Designing a minibinder against a gingipain domain-containing protein

A surface that mixes oily side chains with charged ones poses a chemical problem: a binder must cover the nonpolar parts without stripping water from polar groups that find no new partner. The target here, a gingipain domain-containing protein from Flavobacteriaceae, offered such a site, a mostly nonpolar helical stretch bordered by loops bearing charged and aromatic residues. All structures and outcomes described here were computed, and none was measured.

Target sequence: MVDIIGLFDNQDETLGLFFNLCYEDLNIFLNDSSLNISYYDSSKINEVAVAIITEPLEKFILLAYSHGGENELVKNGNIPYISTKINIDKFKNTLFYTCSCHTGKVLGDELINNGTLSYIGYKDKFEVWGFNMNPYIECANYGMKLFFTNISTDDIIPLMKSKYNEHIDNYENDIFGAAMLVANRNGLVQKGNNISIADLN

Starting minibinder, 76 residues: MSVVEEVRAKLDEIIENIGDLEEQLKNIKDLLRKAIQMYEDGKIDADTFHELIALSLEYYSPVAAELYKKYSAERN

In silico complex, binder last:
């Protein structure tokens, strides 16, 4: 049984709808008796809650869909709940999978340095074309869907970028949506060990 | 002059060339296509690219709003 903690800032003023749609898409896929998923929405995400939730777990997947900065994940655009200064040591033996801006610049490296097994996230801005969110939801979630088909983290990044390319190519008449997909694809990074779902039980 | 300032000047020229609104929209999109290629070629960084996306949308949105008023308001 694999433990999963899902943190989705679904009441965020700008991206709350997108994060909620990402949750709904993943929840349909992850509705499997071999998984132990705990979902936390905006009202339940805070520093204290993260400490309580993670303390009993030895190995787990962390899903974090929220705004971010280089050193932190924030709810409602400005309230830190994960950061290099608050709780960096709480994510030992995890796959840390995030859809957020900038955390690939500092937080990702500090997670690995403090015992996180693998990090997947973005080193630059992550943006969503509000007129057609489906390609962004598919691309954001694709890495986690691959992981549950026993694809390892080193193989996940090229496959996620290929999924981005598929949608970029289909956007010939909507260049703004394509430009944002290009930006997100190029910001996507993985850090740490090459792991598969078997490493997390 | 920065790449962003150069692109803004070109966007100003596109909007000031009063004519076919659909051609203006096409020219704004073509300028963004060029920015995408510059980013893919490593000639501009991610911050610059994000500024160019935002700038292109700023110019595109007023033009698209006028086109929308022309066609959709008649259906109410």
């Amino acid at each position: 049984m694999v433990d999963i903690i899902g943190l989705f800032d679904n009441q965020d003023e700008t991206l709350g709808l997108f994060f909620n749609l990402c949750y709904e898409d993943l929840n349909i896929f992850l509705n499997d008796s071999s998984l132990n998923i705990s979902y936390y929405d905006s009202s339940k995400i805070n520093e204290v809650a993260v400490a309580i939730i993670t303390e009993p777990l030895e190995k787990f997947i962390l899903l974090a869909y929220s705004h971010g900065g280089e050193n932190e994940l924030v709810k409602n655009g400005n309230i830190p709940y994960i950061s290099t200064k608050i709780n960096i040591d709480k994510f030992k033996n995890t796959l840390f999978y995030t859809c957020s801006c900038h955390t690939g610049k500092v937080l990702g490296d500090e997670l690995i340095n403090n015992g996180t097994l693998s990090y997947i996230g973005y080193k630059d801005k992550f943006e969503v074309w509000g007129f057609n969110m489906n390609p962004y939801i598919e691309c954001a979630n694709y890495g986690m869907k691959l992981f549950f088909t026993n694809i390892s983290t080193d193989d996940i990044i090229p496959l996620m970028k290929s999924k981005y390319n598929e949608h970029i190519d289909n956007y010939e008449n909507d260049i703004f949506g394509a430009a944002m997909l290009v930006a997100n694809r190029n910001g996507l990074v993985q850090k740490g060990n090459n792991i598969s779902i078997a490493d997390l039980n | 002059m920065s790449v962003v300032e150069e692109v803004r000047a070109k966007l100003d020229e596109i909007i000031e060339n009063i004519g076919d609104l659909e051609e203006q929209l096409k020219n704004i999109k073509d300028l963004l296509r060029k920015a995408i290629q510059m980013y893919e070629d490593g000639k501009i960084d991610a911050d610059t690219f994000h500024e160019l996306i935002a700038l292109s949308l700023e110019y595109y949105s007023p033009v698209a709003a006028e086109l929308y008023k022309k066609y959709s308001a008649e259906r109410n």

The binder met the target with its second and third helices. Each trial made one substitution in the best design so far, called the template, and was judged against it.

Trial 1 made A46Q in helix 3, where the binder's alanine rested against the target's Asp124. Predicted binding was weaker, and the template was unchanged. The glutamine still touched Asp124 and donated a hydrogen bond to the backbone of target Ala183, while binder Tyr39 gained one to target Asn186. These bonds may not have repaid the cost of ordering and dehydrating a longer, polar side chain.

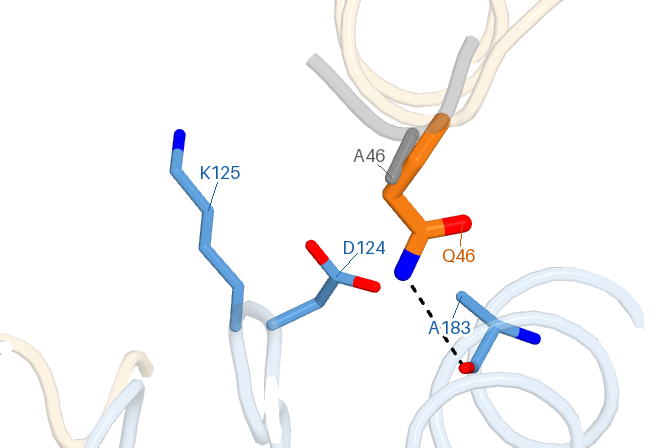
A46Q, with the old side chain in gray, the new one in orange, and target Asp124, Lys125 and Ala183 in blue. These views use one predicted model apiece and draw its polar contacts as dashes; only those that persist from model to model count as bonds in the text.

In trial 2, I36R replaced a helix 2 isoleucine that lay against target Ile175 and Ala179. The substitution was predicted to be strongly deleterious and was dropped. No reliable bound arrangement emerged, so the arginine's contacts were unknown. A long, charged side chain probably suited this nonpolar patch poorly.

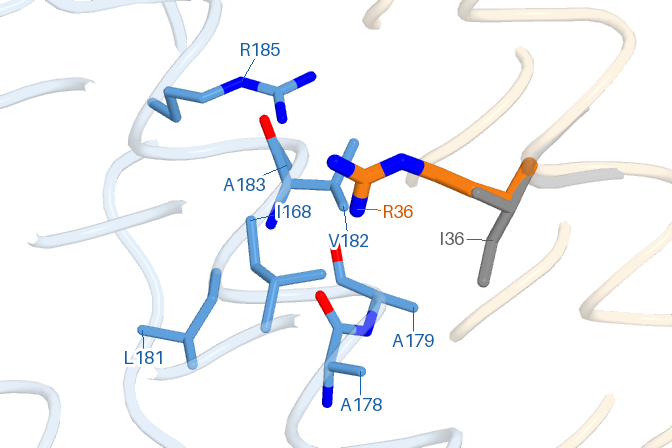
I36R laid onto the template's pose, near target Ala179, Val182 and Arg185.

Trial 3 tested E40Y, at a helix 2 glutamate that formed a salt bridge with target Arg185. Predicted binding was far weaker, so Glu40 stayed. The variant could not be placed on the target with confidence. Loss of the charge pair was a likely cause, though the ring's bulk may have contributed.

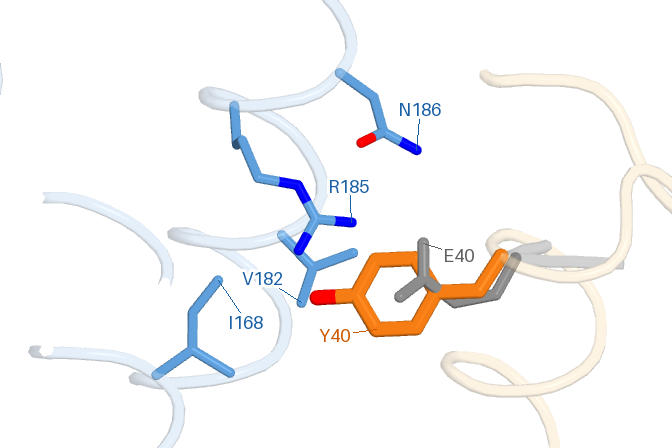
E40Y laid onto the template's pose, near target Val182, Arg185 and Asn186.

Trial 4 introduced K29E in helix 2, where the lysine touched target Ile175. This was predicted to be beneficial, and the variant became the template. Glu29 touched the same isoleucine, so the contacts did not explain the gain. An electrostatic effect of reversing the charge was one possibility.

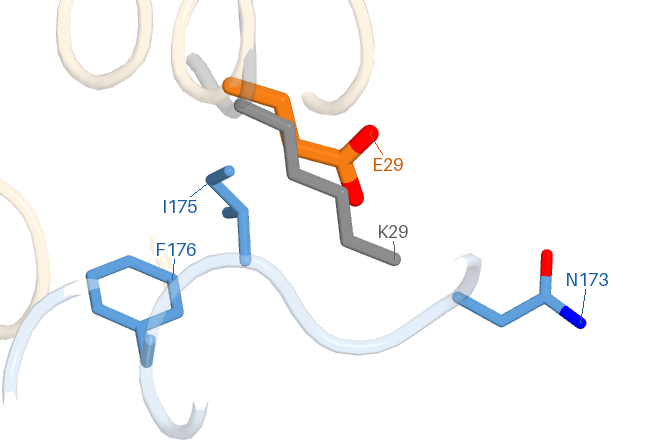
K29E with target Asn173, Ile175 and Phe176.

In trial 5, H50R changed a helix 3 histidine that lay against target Lys125 and Glu127 and hydrogen bonded to the latter. The change was expected to hurt binding and was not kept. Arginine formed a salt bridge with Glu127 and a hydrogen bond to the Lys125 backbone, but the binder shifted: its Phe49 reached target Val182, and its Ala46 left target Asp124. Accommodating the longer side chain may have cost more than the new bonds returned.

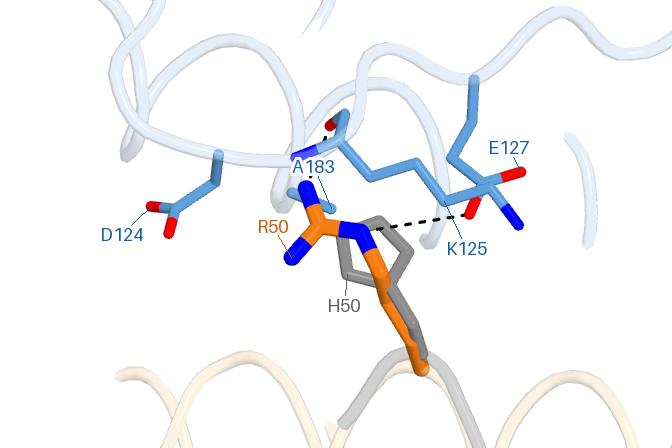
H50R with target Asp124, Lys125, Glu127 and Ala183.

Trial 6 made L32W, at a helix 2 leucine nestled among target Ile175, Phe176 and Ala179. Predicted binding was much weaker, and the leucine was retained. The modelled complex was too uncertain for contacts to be read. Tryptophan is hydrophobic too, but it was probably too large for this space.

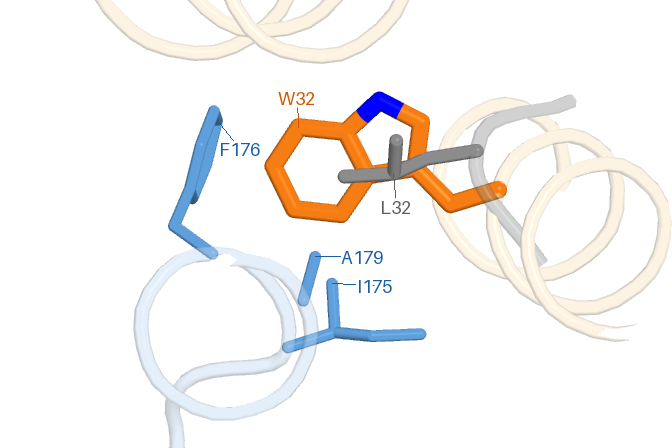
L32W with target Ile175, Phe176 and Ala179.

Trial 7 tried L32K, replacing the same leucine in the same nonpolar cluster. It was expected to hurt severely and was discarded. Again there was no dependable placement, plausibly because burying a charge is costly. Together, the two variants suggested that position 32 needed both moderate size and nonpolar character.

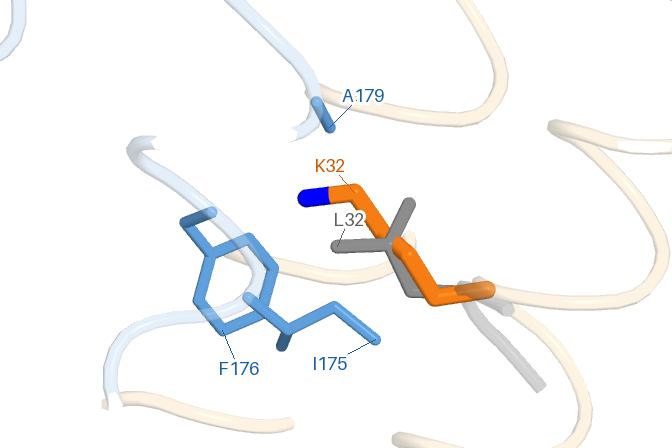
L32K with target Ile175, Phe176 and Ala179.

In trial 8, F49P replaced a helix 3 phenylalanine that covered target Ala179 and Ala183. The substitution was predicted to be highly deleterious, leaving the template as it was. How the variant would sit on the target was unresolved. Proline removes the aromatic ring and also lacks the backbone amide hydrogen that a helix uses, so lost packing, a distorted helix or both could have been responsible.

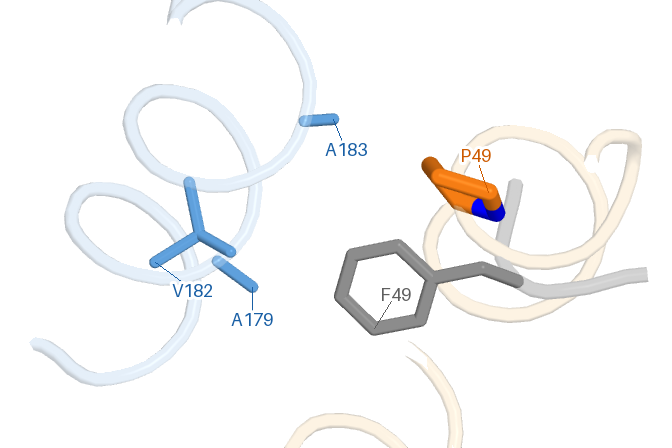
F49P laid onto the template's pose, near target Ala179, Val182 and Ala183.

Trial 9 tested E40R. In the current template, the glutamate paired with target Arg185 and also hydrogen bonded to target Asn186. Predicted binding was far weaker, and the variant was set aside. Arg40 touched target Val182 but brought its positive charge close to Arg185, while binder Arg75 picked up a contact with target Val74. Repulsion probably contributed, although the similar result with neutral tyrosine pointed to the missing acid as the shared problem.

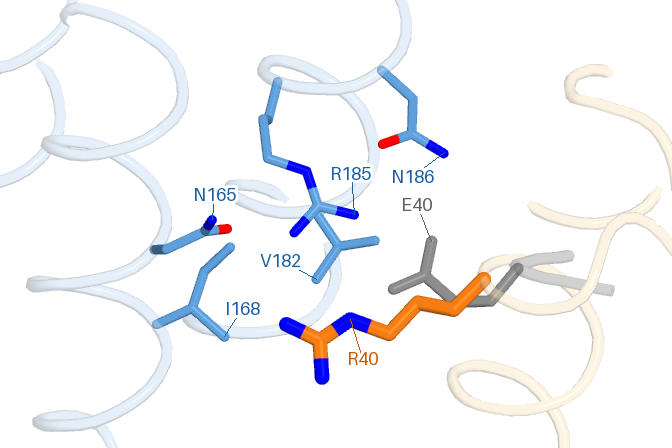
E40R with target Ile168, Val182, Arg185 and Asn186.

Trial 10 made E66K, at a helix 3 position with no lasting contact with the target. Predicted binding was stronger, and Lys66 joined Glu29 in the template. The lysine made no consistent contact either, although the binder's pose shifted. The target is rich in acidic residues, so longer-range attraction may have played a part. Since K29E had moved the charge the opposite way, however, no simple rule about net charge followed.

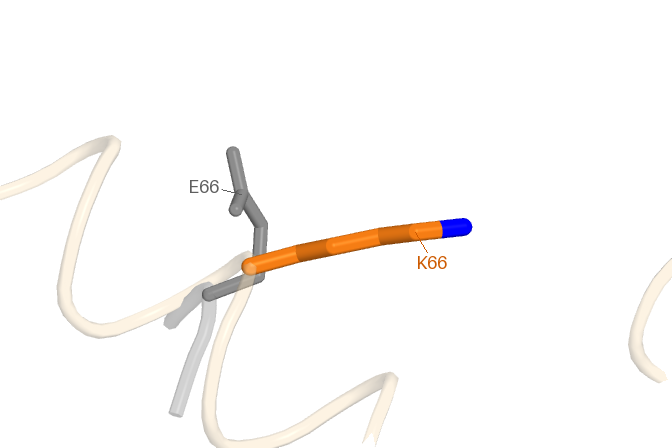
E66K, with no target residue close enough to be drawn.

In trial 11, N27G altered a helix 2 asparagine that did not steadily touch the target. The change was predicted to be neutral and was not carried forward. Glycine likewise stayed out of the interface. It often destabilizes helices, but no such cost was evident here.

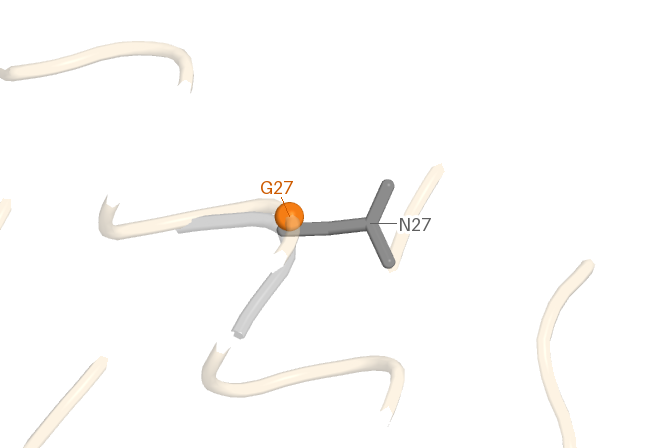
N27G, with no target residue near enough to show.

Trial 12 introduced Y60L in helix 3, where the tyrosine leaned on target Phe176. This was predicted to be deleterious, so Tyr60 remained. Leucine still reached Phe176, but binder Ile36 lost a contact it made in the template with target Val182. The larger aromatic ring may have covered Phe176 better and helped to seat both helices.

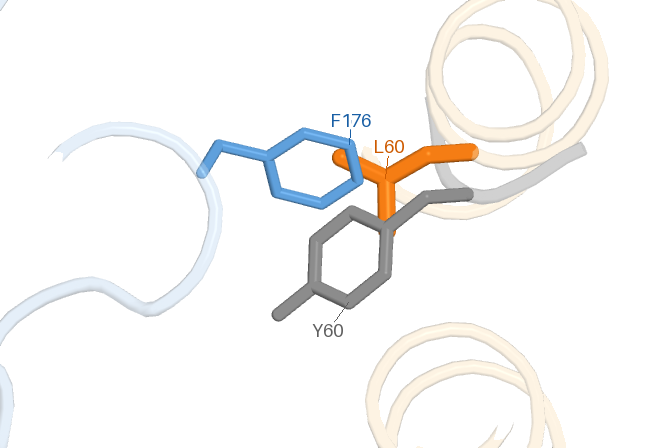
Y60L with target Phe176.

Trial 13 tested Y39V, at a helix 2 tyrosine lying over target Val182 and Asn186. Predicted binding was about the same, and the template kept its tyrosine. Valine only grazed those residues, while binder Phe49 gained a contact with Val182 and binder Ile36 lost one. Either the ring contributed little or this repacking compensated for it.

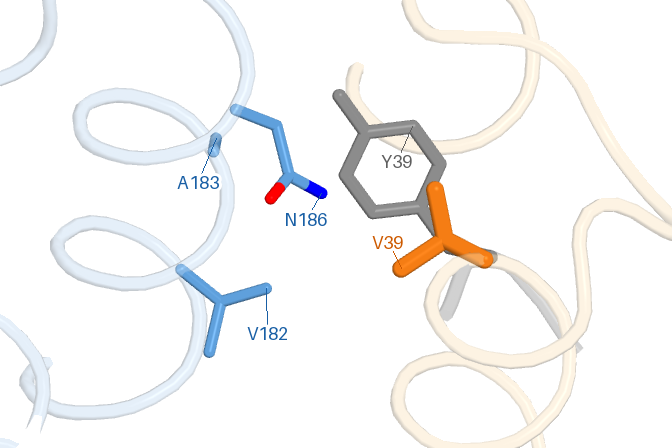
Y39V with target Val182, Ala183 and Asn186.

In trial 14, S2T changed a loop serine near the binder's amino terminus that had no regular partner on the target. It was expected neither to help nor to hurt, and was not adopted. Threonine found no partner either, consistent with a conservative change outside the interface.

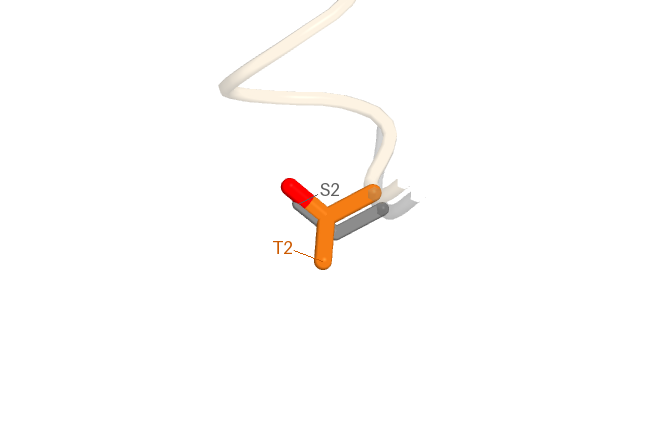
S2T, with no target residue within drawing distance.

Trial 15 made L57W in helix 3, where the leucine touched target Trp129 and Phe176. The substitution was expected to help binding and entered the template. Tryptophan engaged the same aromatic residues, and its broad, flat ring probably covered them more fully. Unlike position 32, this spot apparently had room for it.

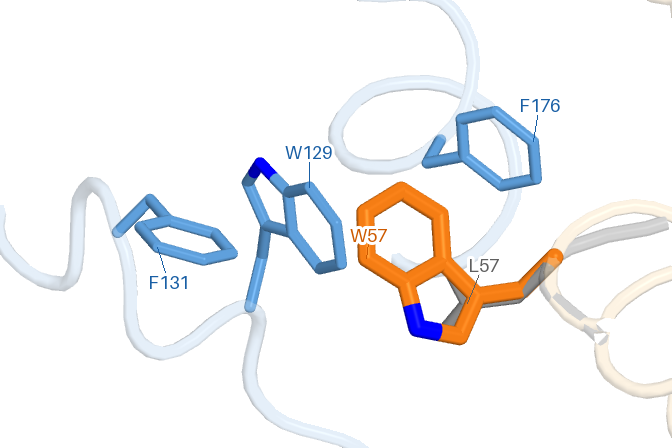
L57W with target Trp129, Phe131 and Phe176.

The best design overall combined K29E, E66K and L57W. Its predicted binding was far stronger than that of the starting design, and its interface was modelled with confidence.

Final sequence: MSVVEEVRAKLDEIIENIGDLEEQLKNIEDLLRKAIQMYEDGKIDADTFHELIALSWEYYSPVAAKLYKKYSAERN

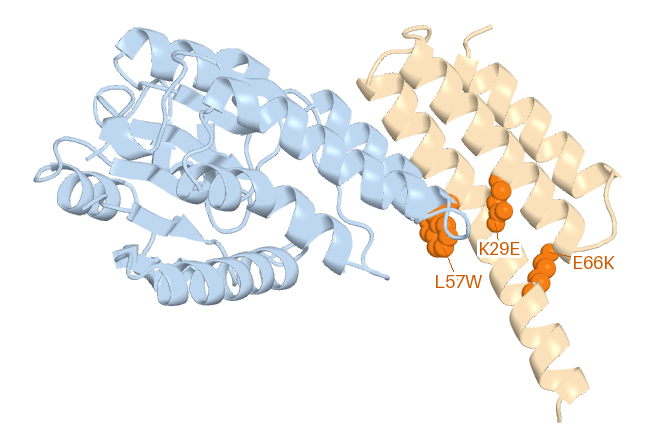
The final complex, with the target in pale blue, the binder in pale orange, and the side chains changed by K29E, L57W and E66K as orange spheres.

Against this target, the predictions favored a nonpolar binder face fitted closely to the helical stretch from target Ile175 to Ala183. Binder positions 32 and 36 did best with medium-sized aliphatic side chains and position 49 with phenylalanine; Ile53 shared this face but was never varied. Aromatic residues were preferred over leucine at binder positions 57 and 60, both against target Phe176, with Trp57 also meeting target Trp129. At the polar edges, the predictions favored an acid at binder position 40 opposite target Arg185, and histidine over arginine at 50 beside target Glu127. Elsewhere on the binder, small alanine was preferred to glutamine at 46, position 39 tolerated valine, and Glu29 and Lys66 were favored for reasons the contacts left unclear. The predictions argued against charge in the nonpolar core, excess bulk at 32, proline at 49, loss of the acid at 40, and lengthening a side chain merely to gain a polar bond.